# Mutational analysis of a nanobody against a DUF861 domain-containing protein

The target was a DUF861 domain-containing protein from Alphaproteobacteria.

Target sequence: MSTKPVIFSKPDVELSPSPITPQWIIEGKPNARNKILSQSEDQTACTIVWDCTGGKFNWYYDFDETVHFIEGSVTIEDGHSPARTLGPGDVIFFPAGSHAVWTVHGYIRKVAFCRKVLPAPIGTLIKGLRAVKHRLSPPKGEDSLMGAN

Starting nanobody (VHH), numbered sequentially like the target: QVQLVESGGSLVQPGGSLRLSCAASGRTEWLYAMGWFRQAPGKEREFVAAIMIRSGFTNYADSAKGRFTLSRDNTKNTVYLQMNSLKPDDTAVYYCAAEKFSFGRPSIFEFDYWGQGTQVTVSS

A model of the two together, with the target as the first chain:
Amino acid sequence: MSTKPVIFSKPDVELSPSPITPQWIIEGKPNARNKILSQSEDQTACTIVWDCTGGKFNWYYDFDETVHFIEGSVTIEDGHSPARTLGPGDVIFFPAGSHAVWTVHGYIRKVAFCRKVLPAPIGTLIKGLRAVKHRLSPPKGEDSLMGAN
Amino acid sequence: QVQLVESGGSLVQPGGSLRLSCAASGRTEWLYAMGWFRQAPGKEREFVAAIMIRSGFTNYADSAKGRFTLSRDNTKNTVYLQMNSLKPDDTAVYYCAAEKFSFGRPSIFEFDYWGQGTQVTVSS
């Protein structure tokens, strides 16, 4: 059994076009690009670099995304907190199911850590069968064990 | 592997209403979006409506706006198309479609899975 290699990546890699869906664009002609630097074997998580030219657009998040900005400037509005202008060194988290409006001031570049949110692990599903009392574990076979997926 | 099964297609009079359902099964936790297309005889298949699963962002074709409503049951892997004020021009086979999640994909609403279709007929 061999260990798996550590993956080294630089955030200054060449990026490929990743057009923003036209229905999300509010102003301008923002031109976005990305590159996946690494991805988990089960494809539930990735590290990605993304950049974009000036413009204003909506973004709808179907996965968790932690963003570390490394270049440029952007203003983010989510409808809950006052708008914030962010740049290099700032970190922001977008939970799955959220919506934000981005206003990119000329250019922005970020490294992001993305996670697909999946249902709870199979082991924790077994407990749902014990509405009676406190939960104990084991061997109740109702499981919707592996078959639940 | 995701399987999509449509239901609810039938014959209805002009001005009537109909609700289509699409149930998804298999690896549904990996779905990004679900939606509806339709194809009338002799015409190309056309987009009707689609919804992103987690965020709820919904897009409608111009022909559907104001008359059709797409919704999703949070407790099931099912989307519904409520069609009101039906016209003969809405006669078509309606197909459910679903898009698989993948990081870094450039565009939304590029569908990977298709159902078998359900016939909707609007005539007096």
């Amino acid at each position: 059994m061999s260990t798996k290699p550590v993956i080294f990546s630089k955030p200054d890699v060449e990026l490929s076009p990743s057009p923003i869906t036209p229905q999300w664009i509010i102003e301008g002609k923002p031109n976005a690009r990305n590159k996946i630097l690494s991805q988990s074997e089960d494809q539930t998580a990735c590290t990605i670099v993304w950049d974009c030219t000036g413009g204003k657009f909506n973004w709808y998040y179907d996965f968790d995304e932690t963003v570390h900005f490394i270049e440029g400037s952007v203003t983010i509005e989510d409808g809950h907190s006052p708008a914030r202008t962010l740049g290099p060194g700032d970190v922001i988290f977008f939970p799955a199911g959220s919506h934000a409006v981005w206003t990119v001031h000329g250019y922005i570049r970020k490294v992001a850590f993305c996670r697909k949110v999946l249902p709870a692990p199979i082991g924790t599903l077994i407990k749902g069968l014990r509405a009676v009392k406190h939960r104990l574990s084991p061997p109740k076979g109702e499981d919707s064990l592996m078959g639940a997926n | 592997q995701v399987q999509l099964v449509e239901s609810g297609g039938s014959l209805v009079q002009p001005g009537g209403s109909l609700r289509l359902s699409c149930a998804a099964s298999g690896r549904t936790e990996w779905l990004y979006a679900m939606g509806w297309f339709r194809q009338a005889p002799g015409k190309e298949r056309e987009f009707v409506a689609a919804i992103m699963i987690r965020s709820g962002f919904t897009n409608y074709a111009d022909s559907a706006k104001g008359r059709f409503t797409l919704s999703r049951d949070n407790t099931k892997n099912t989307v519904y198309l409520q069609m009101n004020s039906l016209k003969p021009d809405d006669t078509a086979v309606y197909y459910c479609a679903a898009e698989k999640f993948s990081f870094g994909r450039p565009s939304i609403f590029e569908f990977d899975y298709w159902g078998q279709g359900t016939q909707v007929t609007v005539s007096s």

All structures were modeled, and every statement about binding is a prediction drawn from them rather than a measurement.

## F103->Q

The CDR3 mutation F103->Q was predicted to be strongly deleterious relative to the starting design. F103 had packed against target T44, A45, C46, F63, C114 and R115, whereas the mutant could not be placed reliably on the target. A polar amide was probably a poor substitute for an aromatic ring in this partly hydrophobic site.

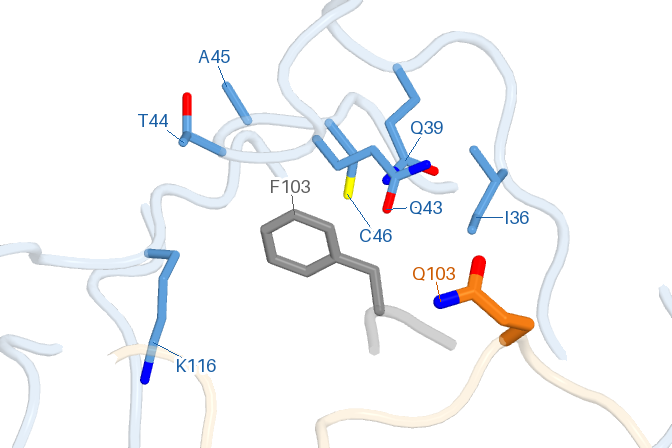
F103->Q overlaid on the earlier pose near target T44, A45 and C46, with the old side chain gray, the new one orange and target residues blue. Throughout, dashed lines are the polar contacts of just the one model drawn; only those that persist from model to model count as bonds in the text.

## F57->L and N59->D

Computed binding fell sharply with F57->L and N59->D in CDR2. F57 had rested against target W24 and Y60, while N59 only grazed target Q23. No dependable binding mode emerged for the mutant. Losing a ring beside two aromatic residues was a plausible cause, although the added negative charge could also have contributed.

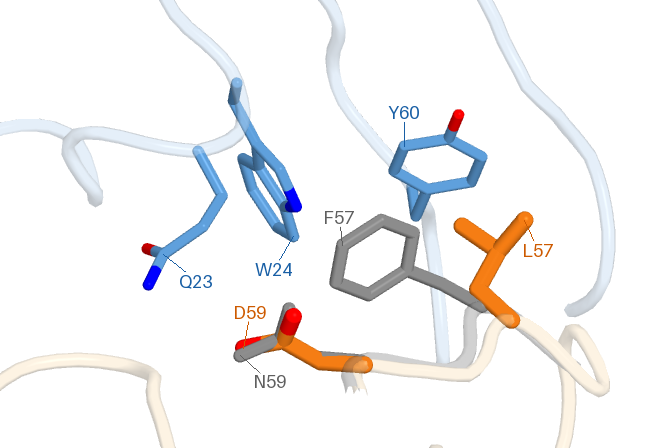
F57->L and N59->D overlaid on the earlier pose near target Q23, W24 and Y60.

## F57->Y and G104->T

Combining F57->Y in CDR2 with G104->T in CDR3 raised predicted affinity, and this mutant became the current lead. Y57 preserved the aromatic packing on target W24 and Y60. T104 kept glycine's backbone hydrogen bond to target N34, added one to S18 and packed against I36.

The pose also shifted: binder P106 reached target I20 and W24, while binder I108 left target T21. Threonine may have filled space that glycine left empty, but neither mutation was tested alone.

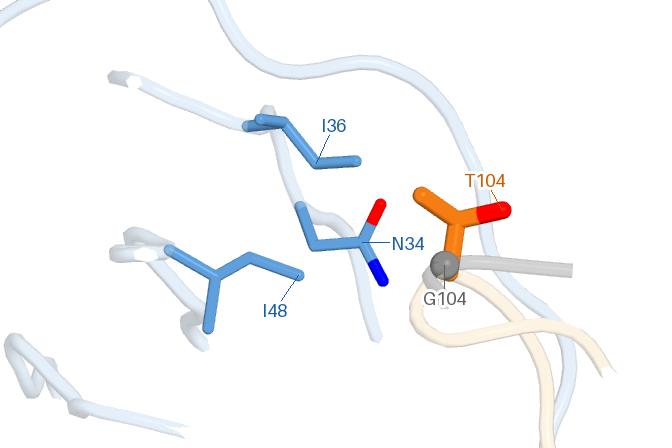
G104->T with target N34, I36 and I48.

## S107->G

S107->G in CDR3 was predicted to be neutral, and the current lead was kept. Both serine and glycine formed a backbone hydrogen bond with target T21, suggesting that the hydroxyl was dispensable. Other contacts were traded, with binder I53 gaining a backbone bond to target D62 and binder T104 losing its bond to target N34.

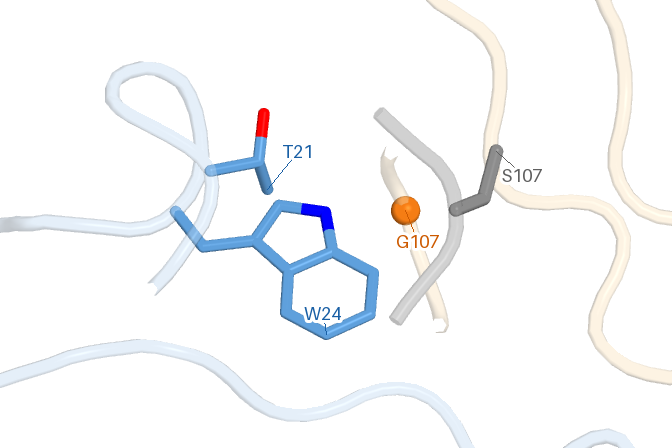
S107->G beside target T21 and W24.

## E29->F and S107->G

Pairing E29->F in CDR1 with S107->G left computed binding essentially unchanged, so neither was adopted. F29 retained glutamate's backbone hydrogen bond to target K116 and its packing on L118 and P119, and added packing on T44 and K116. G107 again bonded to target T21. Losses elsewhere, including the bond from binder T104 to target N34, may have offset the wider contact.

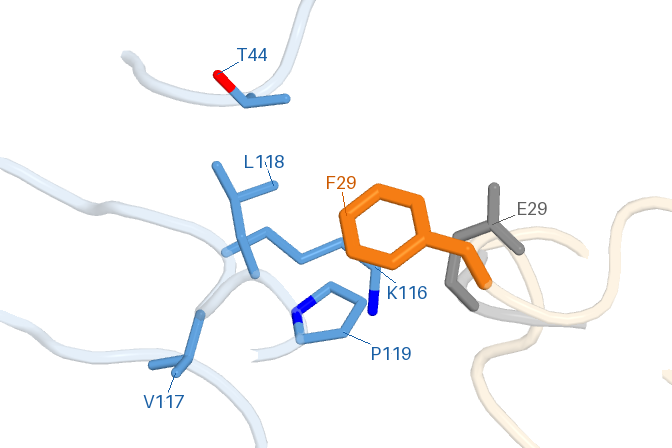
E29->F with target T44, K116, L118 and P119.

## F101->Y and F103->V

The CDR3 mutant carrying F101->Y and F103->V was predicted to bind far worse than the current lead. F101 had packed on target F63 and K116, and F103 had spanned the site from target T44 to C114. The mutant's placement was too uncertain to assign contacts. Valine was probably too small to replace the ring, though the added hydroxyl at 101 could not be excluded as a cause.

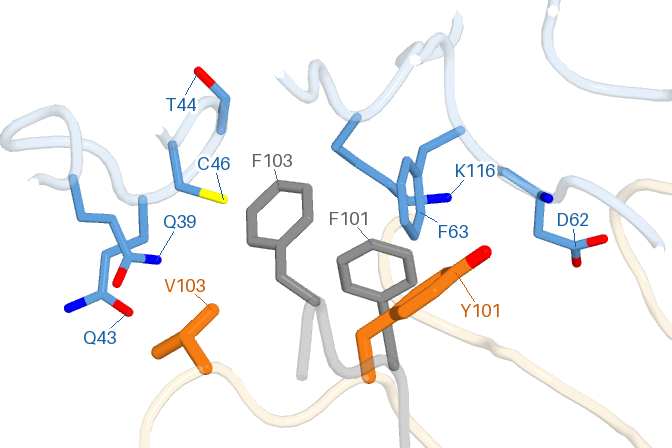
F101->Y and F103->V overlaid on the earlier pose near target T44, C46, F63 and K116.

## S55->W and F101->D

With S55->W in CDR2 and F101->D in CDR3, the mutant greatly underperformed in silico. In a shifted pose, W55 still contacted target Y60 and D62 and extended to G97, S98 and H99, but lacked serine's backbone bond to D62. Binder M52 lost its packing on target Y60 and D62.

D101 gave up the packing on target F63 and K116 and brought a negative charge close to target D62. Repulsion and lost hydrophobic contact were likely costs, though the bulky tryptophan may also have displaced CDR2.

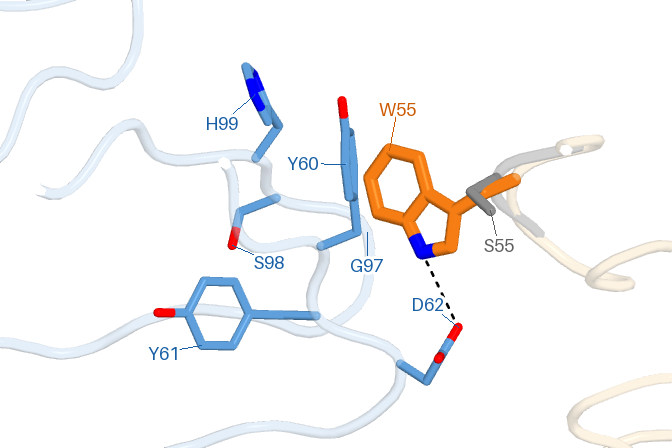
S55->W, with the old binder overlaid on the new pose, near target Y60, D62, G97, S98 and H99.

## Y32->G

Y32->G in CDR1 was predicted to be beneficial and gave the next current lead. Tyrosine had packed against target D62, which glycine scarcely reached. Binder I53 gained a backbone hydrogen bond to D62, and binder W30 and T104 gained packing on target Q43 and N34, respectively, while binder R54 left target V117. Removing the ring may have relieved crowding at the aspartate and let the neighboring loops settle.

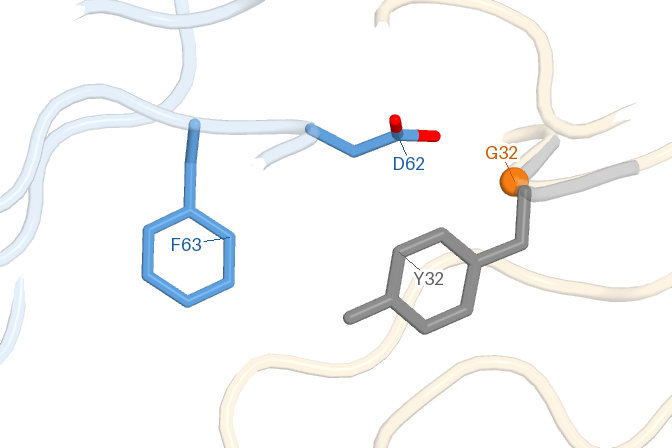
Y32->G beside target D62 and F63.

## S55->V

Predicted affinity held level with S55->V in CDR2, which was not carried forward. Serine had hydrogen-bonded to target D62 through both backbone and side chain. Valine lost these bonds, as did binder I53 its backbone bond, but valine kept the packing on target Y60 and added G97. Nonpolar contact apparently compensated for the lost polar interactions.

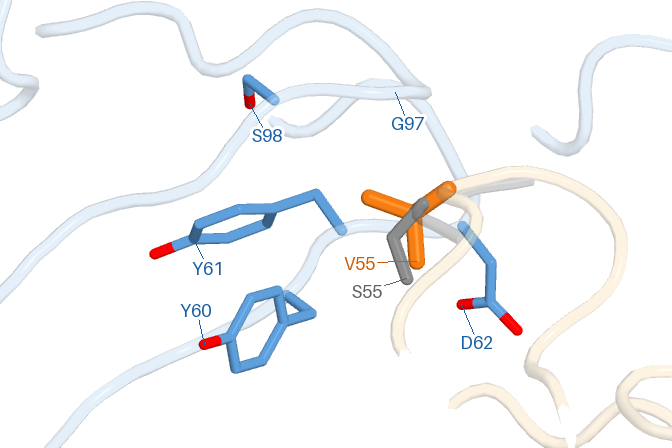
S55->V with target Y60, D62 and G97.

## P106->G and S107->G

The CDR3 mutant with P106->G and S107->G outperformed the current lead in silico and replaced it. P106 had packed on target W24 and W59, whereas G106 formed a hydrogen bond between its backbone and that of target T21. Position 107 lost its own bond to T21, and binder I108 gained packing on target P19.

Glycine offers a backbone NH and a flexibility that proline lacks, which may have let the loop fit this target segment more closely. S107->G alone had been neutral in an earlier background, pointing to P106->G or to the pair acting together.

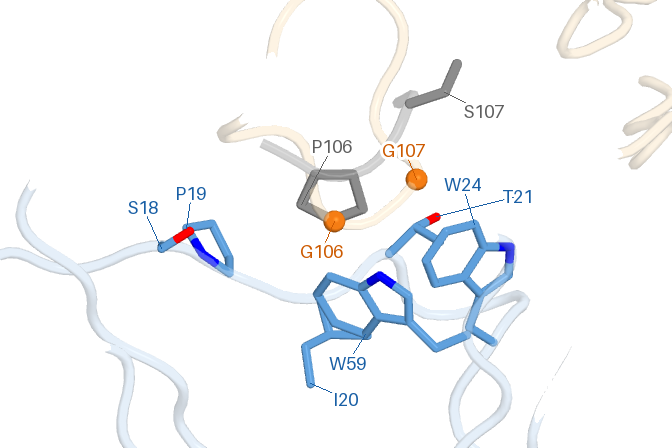
P106->G and S107->G with target P19, T21, W24 and W59.

## F103->I

F103->I lowered predicted affinity by a wide margin. Isoleucine still packed on target A45, C46, F63 and C114 but no longer reached T44, R115 or K116, and binder W30 lost contact with target Q43. This single mutation suggested that hydrophobicity was not enough, and that the site favored the size and flat shape of phenylalanine.

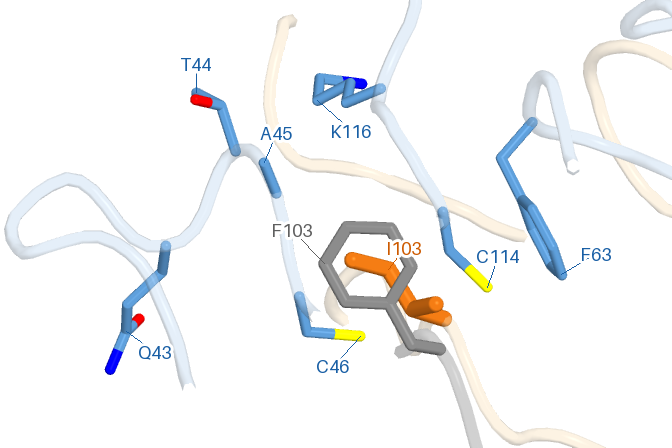
F103->I with target T44, A45, C46, F63, C114 and K116.

## R105->K and G107->N

Computed binding went down when R105->K and G107->N were introduced in CDR3. R105 had only brushed target W59, and lysine made no persistent contact. N107 lay loosely beside target P19, T21 and P22, much as glycine had beside T21 and W24. These marginal contacts did not explain the decline.

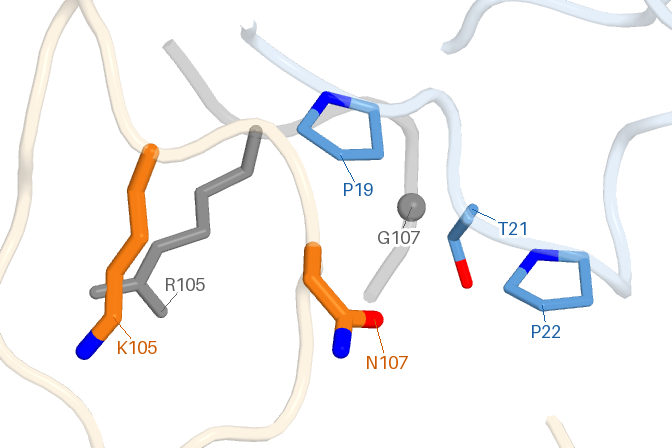
R105->K and G107->N, with the old binder overlaid on the new pose, near target P19, T21 and P22.

## N59->T and G107->R

N59->T in CDR2 together with G107->R in CDR3 was predicted to be deleterious. T59 lost asparagine's faint contact with target Q23. R107 packed on target T21 and W24 and made a backbone hydrogen bond to T21, but binder I108 lost its packing on target P19 and T21. The long arginine may have gained contacts at its neighbor's expense, although its effect was not separated from that of N59->T.

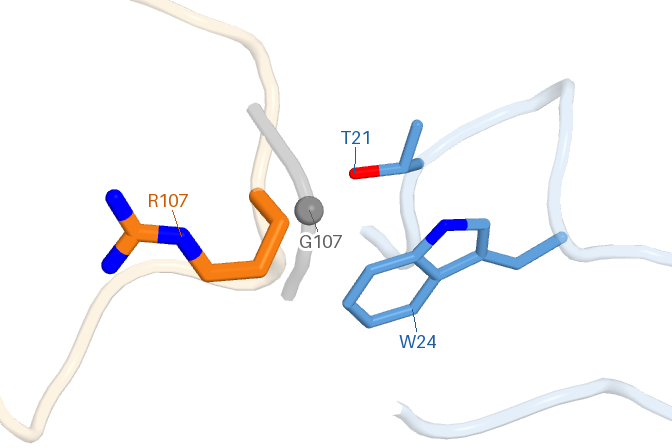
G107->R with target T21 and W24.

## E29->F

Tested alone on the current lead, E29->F was predicted to bind about equally well and was not retained. Phenylalanine kept the backbone hydrogen bond to target K116 and the packing on P119, and added packing on K116 and L118. As in the earlier double mutant, a larger hydrophobic contact here brought no computed advantage.

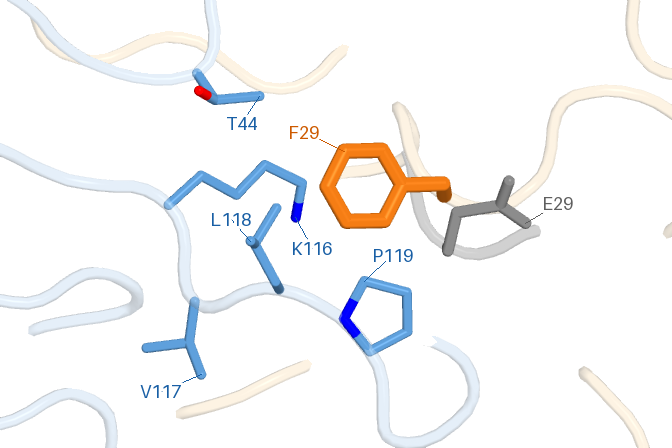
E29->F beside target K116, L118 and P119.

## E29->P and G107->E

The mutant combining E29->P and G107->E underperformed in silico. P29 preserved the backbone bond to target K116 and the packing on P119. E107 made no lasting target contact, and binder I108 again lost target P19. This resembled the G107->R mutant and suggested a disturbed CDR3 loop, though proline might also have strained CDR1.

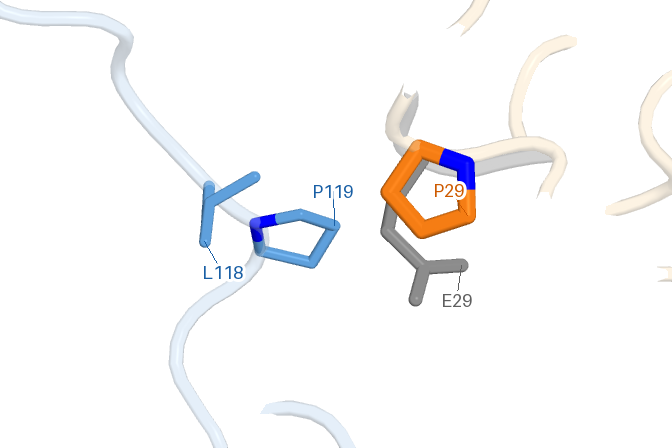
E29->P with target L118 and P119.

## R54->V

Computed binding went up with R54->V in CDR2, and the mutant became the current lead. Valine kept arginine's backbone hydrogen bond and packing with target D62 and added packing on A96. Arginine had formed no salt bridge to D62 in the preceding lead, so a compact nonpolar side chain probably improved the fit while sacrificing little.

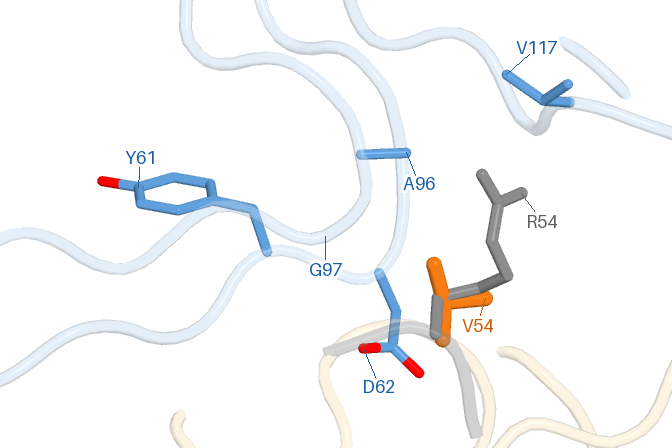
R54->V with target D62 and A96.

## W30->D and F103->L

The mutant with W30->D in CDR1 and F103->L in CDR3 was predicted to bind worse, and the current lead stood. D30 formed a salt bridge with target K116 but gave up tryptophan's packing on Q43, T44, K116 and L118. L103 stayed against target A45, C46, F63, C114 and R115 while losing T44 and K116. The new ion pair apparently could not repay the loss of aromatic packing, and the cost could not be divided between the mutations.

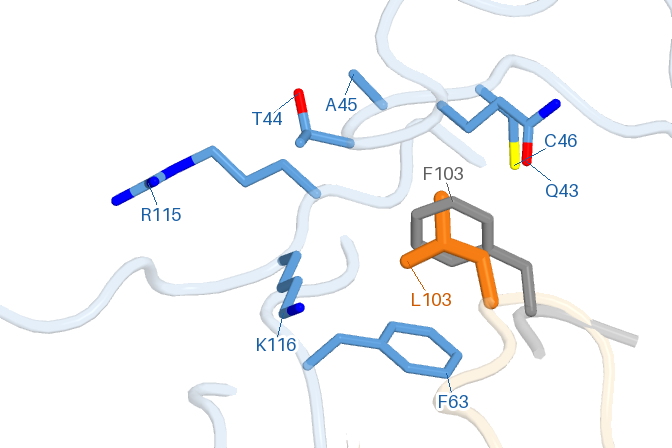
F103->L with target T44, A45, C46, F63, R115 and K116.

## Overall best design and target preferences

The best design carried Y32->G, R54->V, F57->Y, G104->T, P106->G and S107->G. It had a confidently modeled interface and was predicted to bind far better than the starting nanobody.

Final sequence: QVQLVESGGSLVQPGGSLRLSCAASGRTEWLGAMGWFRQAPGKEREFVAAIMIVSGYTNYADSAKGRFTLSRDNTKNTVYLQMNSLKPDDTAVYYCAAEKFSFTRGGIFEFDYWGQGTQVTVSS

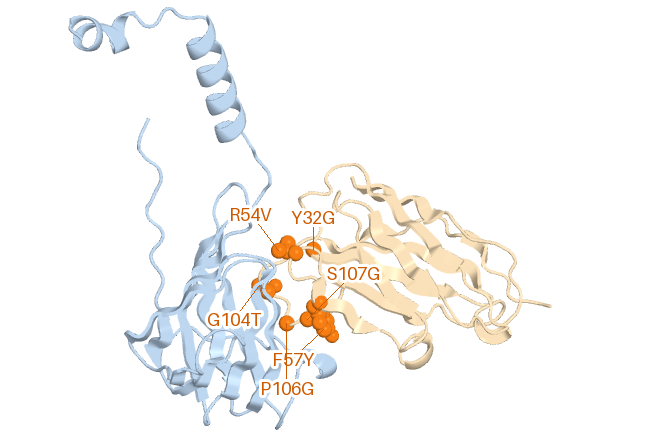
The final complex, with the target pale blue, the binder pale orange and side chains that differ from the start shown as orange spheres.

The predictions favored an aromatic core, above all binder F103 in the site lined by target T44, A45, C46, F63 and C114. Every mutant replacing it fared worse. They also favored keeping binder F101 against target F63 and K116, W30 against target Q43, T44 and L118, and an aromatic residue at 57 against target W24 and Y60, although these positions were changed only in double mutants.

Around target D62, the models favored backbone hydrogen bonds from CDR2 and small binder side chains: glycine at 32, valine at 54, and serine or valine at 55. Along target S18 to T21, they favored binder T104, which also packed on target I36, and glycines at 106 and 107, with I108 resting on target P19 and T21.

Changes to avoid, according to the predictions, were smaller or polar replacements for F103 and, on evidence from paired mutations, a negative charge near target D62 or side chains larger than serine at binder 107. Extra contact alone, as with phenylalanine at binder 29, did not raise predicted affinity.